Researcher: The target is the MobA protein from Bacteroidales, with this sequence: MKTRKHNTAVSRSAVIKFRCSVGEKKIIGQQAAASGKNLSEFCRGQALHGKIYAARKLSSEEKQYFILLKSHNLGFTRITNLIKARDPELYREIRVFLAESKALYNRFF

The starting minibinder is: GISEAERRYLQAILRALLNFAAFLTETIRLQTKLLNNEEAGYSDDEKAAIREQRQKARDSRATVRQRIAEIRARLAQ

Co-folded model of the target and the binder:
């Protein structure tokens, strides 16, 4: 019978659960498979060894910018459709600008 | 001159462009406030990205203002 070596290794007796969307689960699953890991092993590795980002409270200016983008997104659909017929290049520029503005917000906030 | 239907159409586009120009002006104002907020702790790369988008907003506003001027000239005929 093999003699057990007493060590400081911690057993994996705890469980961490979280909810995500179906799309998020698919993406996480694809990333795990690409790394040759099952889902649990991948998520544990990313949580232990990934970059740590502190959650931060949005400043007043950041909140105002988000509100500006959100409130104008609904109104701009009608406005850009009017522009599309007359000036399709300007329409595309407006759409690109709005998409880039949202991406900038999502990147930092 | 232009038809009544075309005049109404151009006026609707003009209102749309004026609204978008106002949106761009407010965007520039808020992005400037973001850049001035020292307590936010943005990295140099983050500040550069905000400045780049602000410049695109300024450029788009110039383009939109030119289109507004063109539509106003057509409506004056």
């Amino acid at each position: 019978m093999k003699t057990r070596k007493h060590n400081t290794a911690v057993s994996r007796s705890a469980v961490i659960k979280f909810r995500c969307s179906v799309g998020e689960k698919k993406i996480i699953g694809q990333q795990a498979a690409a790394s040759g890991k099952n889902l649990s092993e991948f998520c544990r590795g990313q949580a232990l060894h990934g970059k740590i980002y502190a959650a931060r409270k949005l400043s007043s200016e950041e909140k105002q910018y988000f509100i500006l983008l959100k409130s104008h997104n609904l109104g701009f659909t009608r406005i850009t459709n009017l522009i599309k017929a007359r000036d399709p290049e300007l329409y595309r520029e407006i759409r690109v600008f709005l998409a880039e503005s949202k991406a900038l917000y999502n990147r930092f906030f | 001159g232009i038809s009544e239907a075309e005049r109404r159409y151009l006026q609707a586009i003009l209102r749309a462009l004026l609204n978008f120009a106002a949106f761009l002006t407010e965007t520039i104002r808020l992005q400037t406030k973001l850049l001035n907020n020292e307590e936010a702790g943005y990295s140099d790369d983050e500040k550069a990205a905000i400045r780049e988008q602000r410049q695109k907003a300024r450029d788009s506003r110039a383009t939109v203002r030119q289109r507004i001027a063109e539509i106003r000239a057509r409506l004056a005929q």

Modeller: All structures and binding effects here are computed predictions, and none is a measurement.

Researcher: What do the binder replacements Y9D, I50A and R67Y do?

Modeller: Together they are predicted to diminish binding, so the starting design remains the reference, the best so far. In its second helix, I50 rests against target L104 and R67 forms a salt bridge with target D87, while Y9 in the first helix only grazes the target. The candidate has no reliable pose, but alanine plausibly gives up hydrophobic contact, and tyrosine lacks the charge to pair with D87.

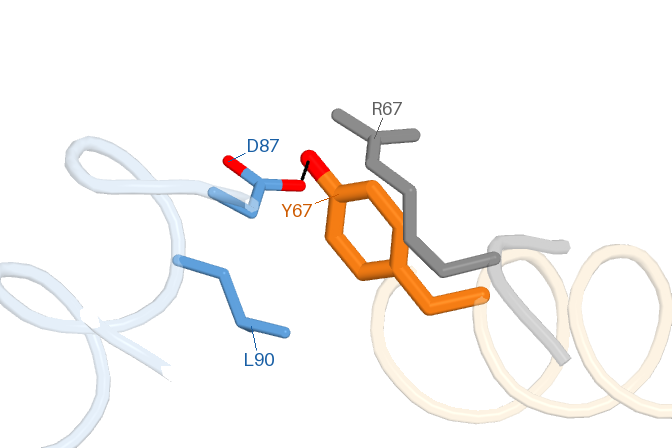
R67Y near target D87 and L90, with the old side chain gray, the new one orange and target residues blue. Each close-up shows one of several predicted models, with close polar atoms joined by dashes; the text counts only contacts that most of the models share.

Researcher: What about T27E with Q53D?

Modeller: The calculation disfavors the pair. Binder T27 sits lightly against target Y65, L68 and F97, while binder Q53 touches F97, E100 and L104 and hydrogen bonds to S101. The new contacts are uncertain, so I can only infer that glutamate suits those hydrophobic neighbors poorly and that aspartate repels E100.

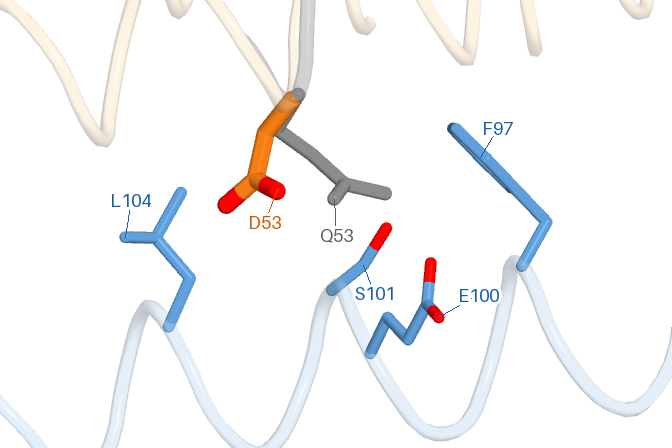
Q53D, laid onto the earlier design's pose, with target F97, E100, S101 and L104.

Researcher: And Y42K with A49Y?

Modeller: These are predicted to diminish binding. Y42, in the binder's loop, hydrogen bonds to target E62, and binder A49 just brushes target L104, R107 and F108. The candidate cannot be placed with confidence. Losing the tyrosine's bond or crowding position 49 could each be responsible.

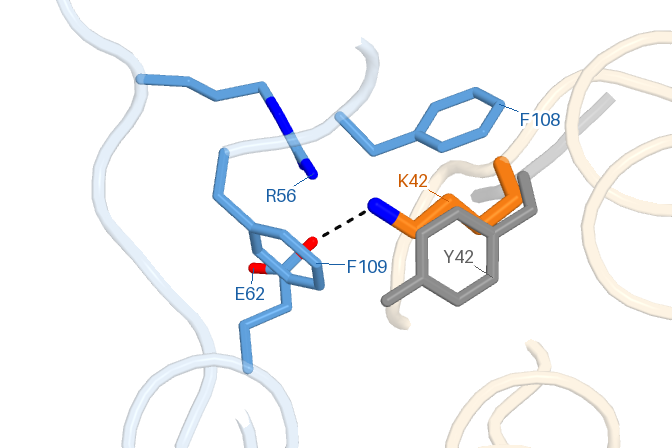
Y42K with target R56, E62, F108 and F109.

Researcher: How do F23M and R67P fare?

Modeller: They are disfavored by the calculation. Binder F23 nestles among target L68, L69, H72, F76, F97 and L98, a largely hydrophobic pocket that flexible methionine may fill less well than a ring. Proline cannot keep the salt bridge to target D87 and tends to disrupt helices. Without a dependable pose, both explanations are inferences.

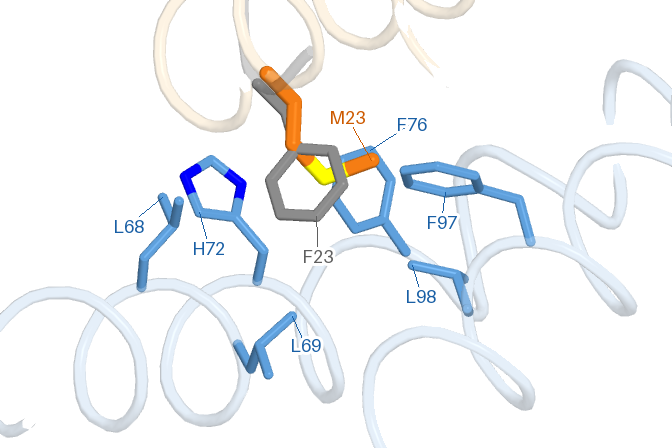
F23M, laid onto the earlier design's pose, with target L68, L69, H72, F76, F97 and L98.

Researcher: What happens with L34M and K56R?

Modeller: This candidate is predicted to boost binding and becomes the reference. Late in the first helix, M34 keeps leucine's contacts with target E61 and E62 and also reaches F109. Binder R56 retains the salt bridge to target E100 and now lies against that residue too. Elsewhere, binder I13, L17 and F20 gain hydrophobic contacts, while L30 loses target L68. Longer side chains may help, though neither replacement can take the credit alone.

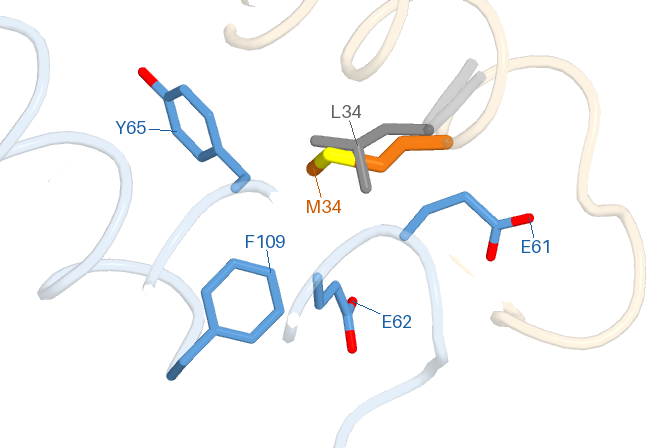
L34M with target E61, E62, Y65 and F109.

Researcher: On that reference, what do F23I and L24V do?

Modeller: They are predicted to diminish binding. Binder F23 occupies its pocket, and L24 leans on target F97. No trustworthy placement emerges for the candidate. Both replacements remain hydrophobic but are smaller and beta-branched, which suggests that size, shape or helix stability matters here as well.

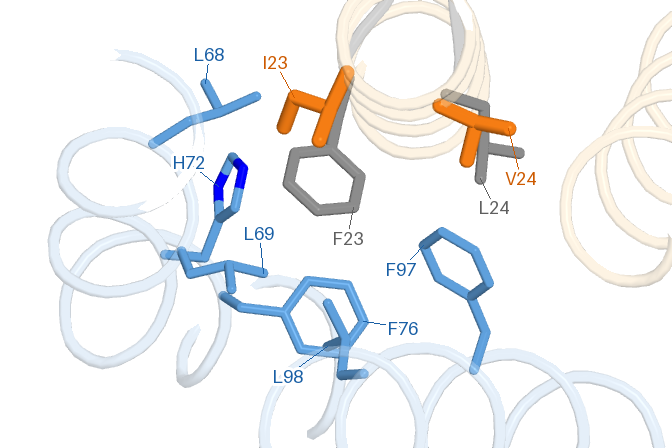
F23I and L24V with target L68, L69, H72, F76, F97 and L98.

Researcher: What about K33H, A40Q and R67L?

Modeller: The calculation strongly disfavors them. In the reference, binder K33 touches target E61, loop residue A40 skims target R56, and binder R67 pairs with target D87. Removing positive charges beside acidic residues may be costly, but the candidate's pose is too uncertain to explain so large a drop.

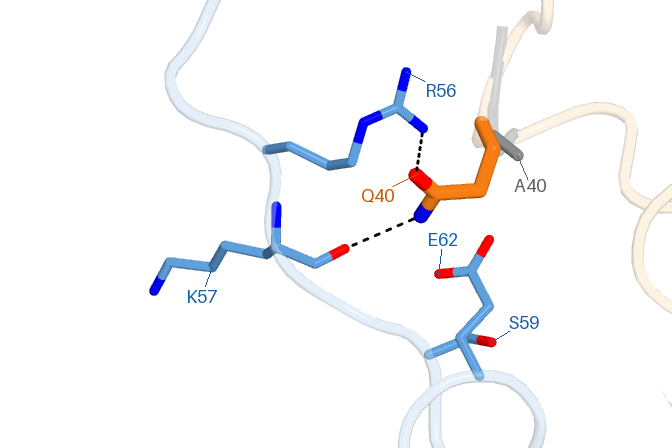
A40Q with target R56, K57, S59 and E62.

Researcher: And E26V with R29Y?

Modeller: That pair is predicted to diminish binding. In the first helix, E26 lies against target L68, and R29 hardly reaches target Q64. Valine may be too short or a poor helix former, but with no credible pose the cause stays open.

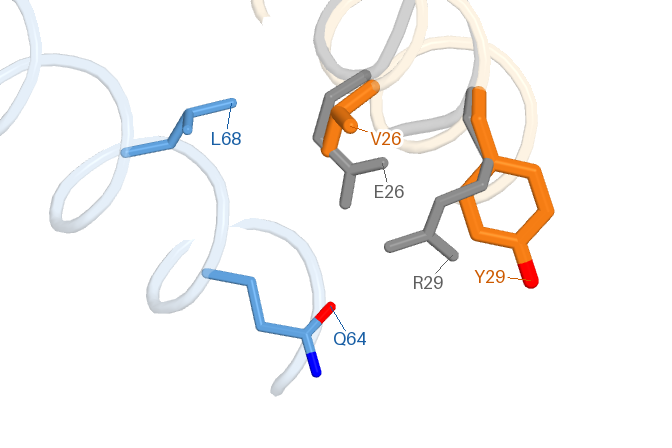
E26V and R29Y with target Q64 and L68.

Researcher: How do I50L and S60L fare?

Modeller: They are predicted to boost binding greatly, and both enter the reference. Both sit in the second helix. L50 touches target F108, as isoleucine does. At binder position 60, serine only grazes target F97, whereas leucine settles against both I94 and F97. Binder R56 also gains F97, although F20 and F23 lose it and L17 loses target L90. Covering a hydrophobic patch with leucine is a likely explanation, but S60L is never tested alone.

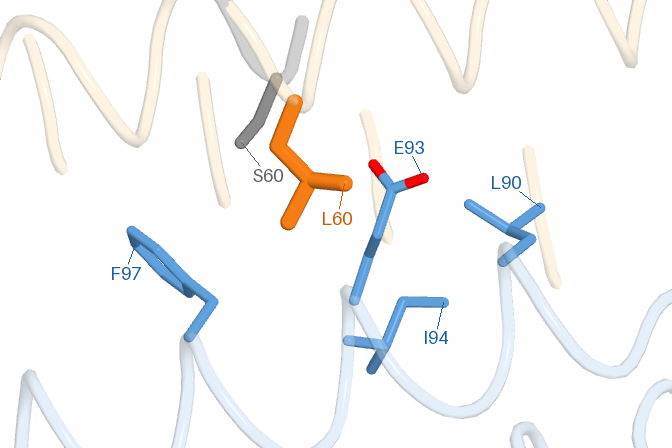
S60L with target L90, E93, I94 and F97.

Researcher: What comes of A16E, Q31L and Q53H?

Modeller: The calculation favors this candidate, making it the reference. Binder E16 keeps alanine's contact with target I79, adds L82 and forms a salt bridge with R78. Binder L31 gives up a hydrogen bond to target Y65 but stays against it. Binder H53 preserves glutamine's contacts, including the hydrogen bond to target S101, and adds one to E100. The new polar pairings may contribute, though their shares cannot be separated.

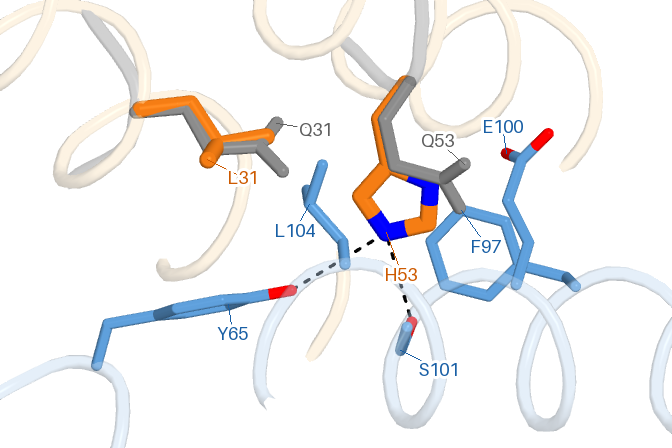
Q53H and Q31L with target Y65, F97, E100, S101 and L104.

Researcher: What about E26L with R56K?

Modeller: It is disfavored by the calculation. Binder L26 touches target L68 just as glutamate does. Binder K56 keeps target F97 and the salt bridge to E100 but fits less closely against E100, and binder H53 loses its hydrogen bond to that residue. These modest changes do not clearly explain the result.

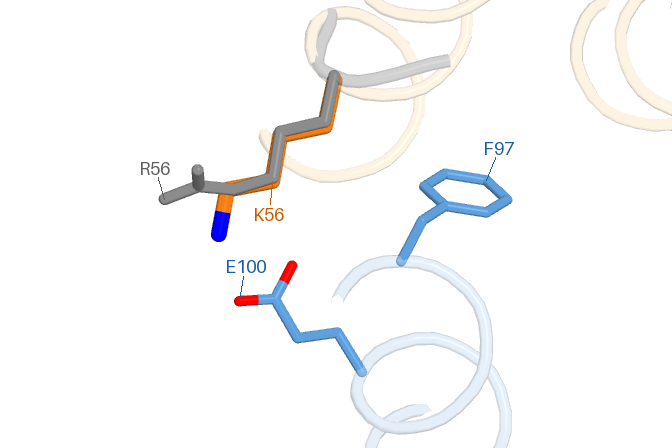
Binder R56K with target F97 and E100.

Researcher: And E16N, F23Y and R56N together?

Modeller: They are predicted to diminish binding sharply. The binder adopts a different pose, and its salt bridges to target R78 and E100 disappear. Binder N16 now meets target E62 and F108, while N56 has no stable partner. Binder Y23 leaves target L68, H72, F76 and L98 and hydrogen bonds to N73. Its hydroxyl may suit the original pocket poorly, but the lost charges could also drive the shift.

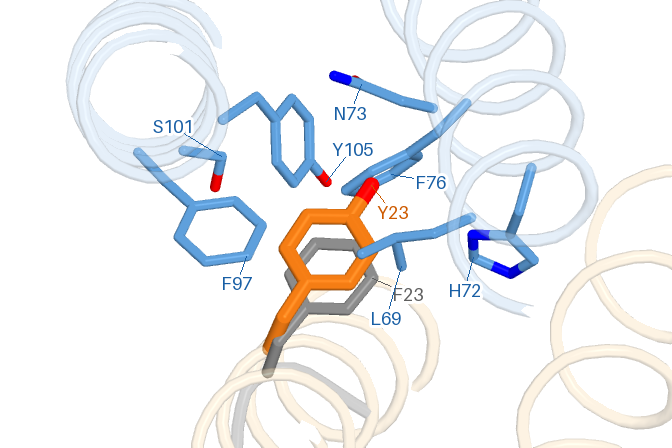
F23Y, with the old binder laid onto the new pose, beside target L69, H72, N73, F76, F97, S101 and Y105.

Researcher: What do F20H and L24I do?

Modeller: This pair is heavily disfavored by the calculation. Binder F20 lies among target F76, I79 and I94. Histidine gives up F76, touches T80 and hydrogen bonds to H72, while binder I24 scarcely reaches target F97. Binder F23 also loses target L69 and F76. The new hydrogen bond apparently cannot make up for a loosened hydrophobic center.

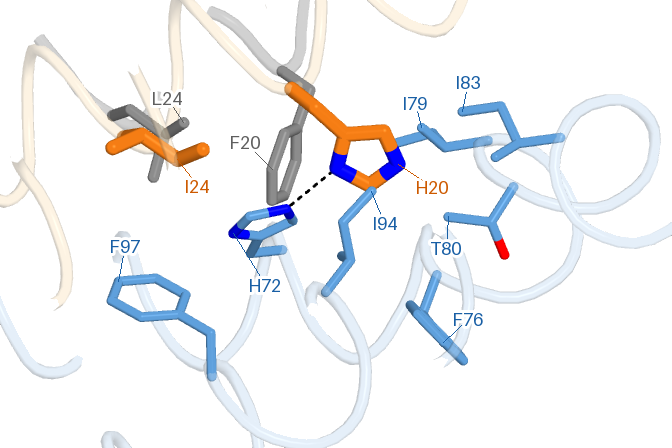
F20H and L24I with target H72, F76, I79, T80, I83, I94 and F97.

Researcher: How about E16F with H53R?

Modeller: The combination is predicted to diminish binding. Binder F16 contacts target F76, I79, T80 and I94 but forfeits the R78 salt bridge, and binder L17 and F20 both lose I79. Binder R53 trades hydrogen bonds to target E100 and S101 for a salt bridge with E100. The added ring may be competing for surface that its neighbors already cover.

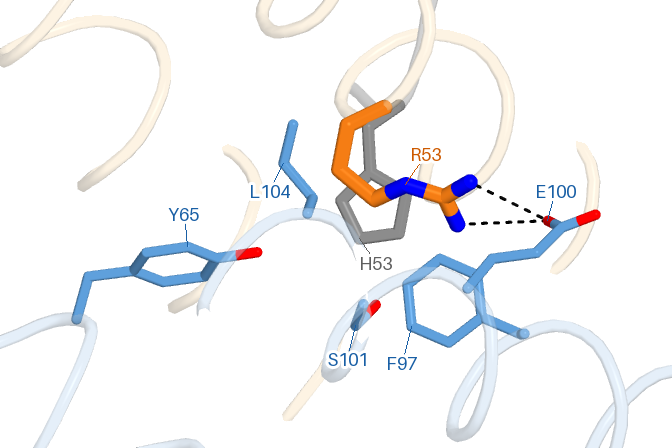
H53R with target Y65, F97, E100, S101 and L104.

Researcher: What happens with T27V and E46D?

Modeller: Predicted binding is about the same, so the reference stays. Binder V27, similar in shape to threonine, still touches target Y65. Binder D46 keeps target F108 and adds a salt bridge to R107, while binder H53 loses its hydrogen bond to target E100. An extra charge pair need not bring a net gain.

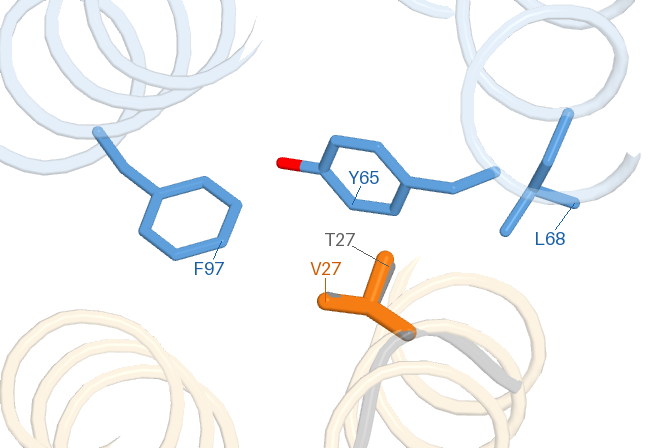
T27V with target Y65, L68 and F97.

Researcher: And Y9K with R56E?

Modeller: The calculation has no clear preference, and the reference stands. Binder Y9 touches target L82 and R86 and hydrogen bonds to the L82 backbone, whereas K9 just puts a like charge near R86. Binder E56 keeps target F97 but faces E100 with a like charge, and binder H53 loses its bond to E100. The contacts do not explain this tolerance, which suggests the salt bridge at position 56 is dispensable.

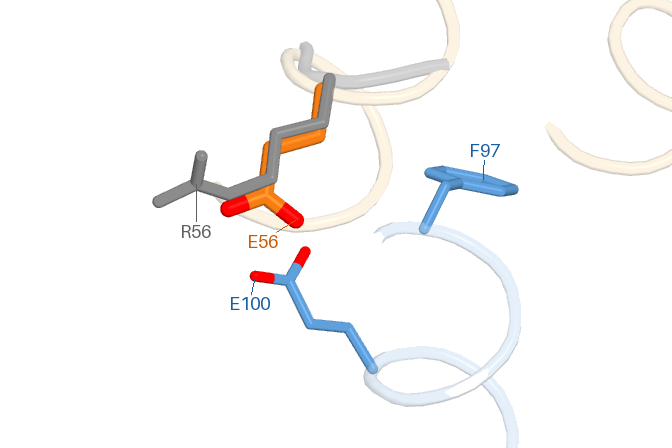
Binder R56E with target F97 and E100.

Researcher: What about Y9K with F20I?

Modeller: Binding is predicted to stay roughly level, so neither is kept. Binder K9 only brushes target R86, and binder I20 retains target F76 but loses I79 and I94. Nearby, binder F23 exchanges target L98 for F97, E16 loses target L82, and I13 and L60 gain target R86 and E93, respectively. Position 20 may tolerate a smaller hydrophobic residue better than a polar histidine, although the accompanying replacements differ.

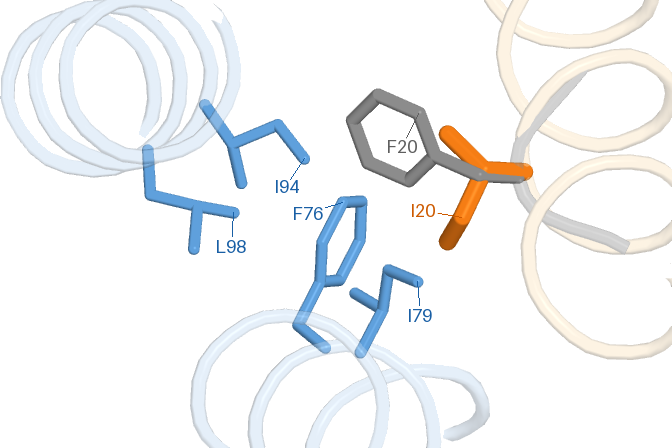
F20I with target F76, I79, I94 and L98.

Researcher: Which design is best overall?

Modeller: The calculation favors the one carrying A16E, Q31L, L34M, I50L, Q53H, K56R and S60L, by a wide margin over the start and with a confidently predicted interface. Its sequence is: GISEAERRYLQAILRELLNFAAFLTETIRLLTKMLNNEEAGYSDDEKAALREHRQRARDLRATVRQRIAEIRARLAQ

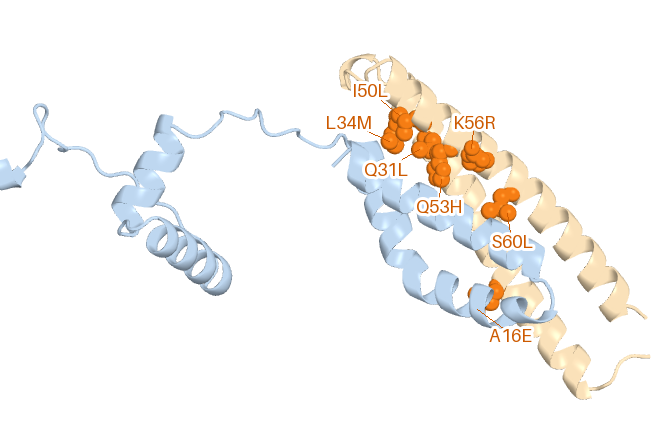
The final complex, with the target pale blue, the binder pale orange and side chains that differ from the start as orange spheres.

Researcher: What does this target want from a binder?

Modeller: The predictions favor a hydrophobic center supplied by both binder helices. That means phenylalanine at 23 for the pocket around target L69 and F76, a nonpolar residue at 20, and leucines at 24 and 60 against target F97. Binder L31 and M34 extend the coverage to target Y65, and L50 extends it to target L104 and F108.

Around that center, the favored design pairs binder E16 with target R78, binder R67 with target D87, and binder H53 with target S101 and E100. Every candidate lacking R67 is disfavored, whereas positions 9 and 56 tolerate charge changes in at least one combination.

The predictions argue against replacing F23, putting beta-branched residues at 24, making position 20 polar, or placing acids at 27 and 53. Because every candidate combines replacements, these preferences for individual positions remain inferences.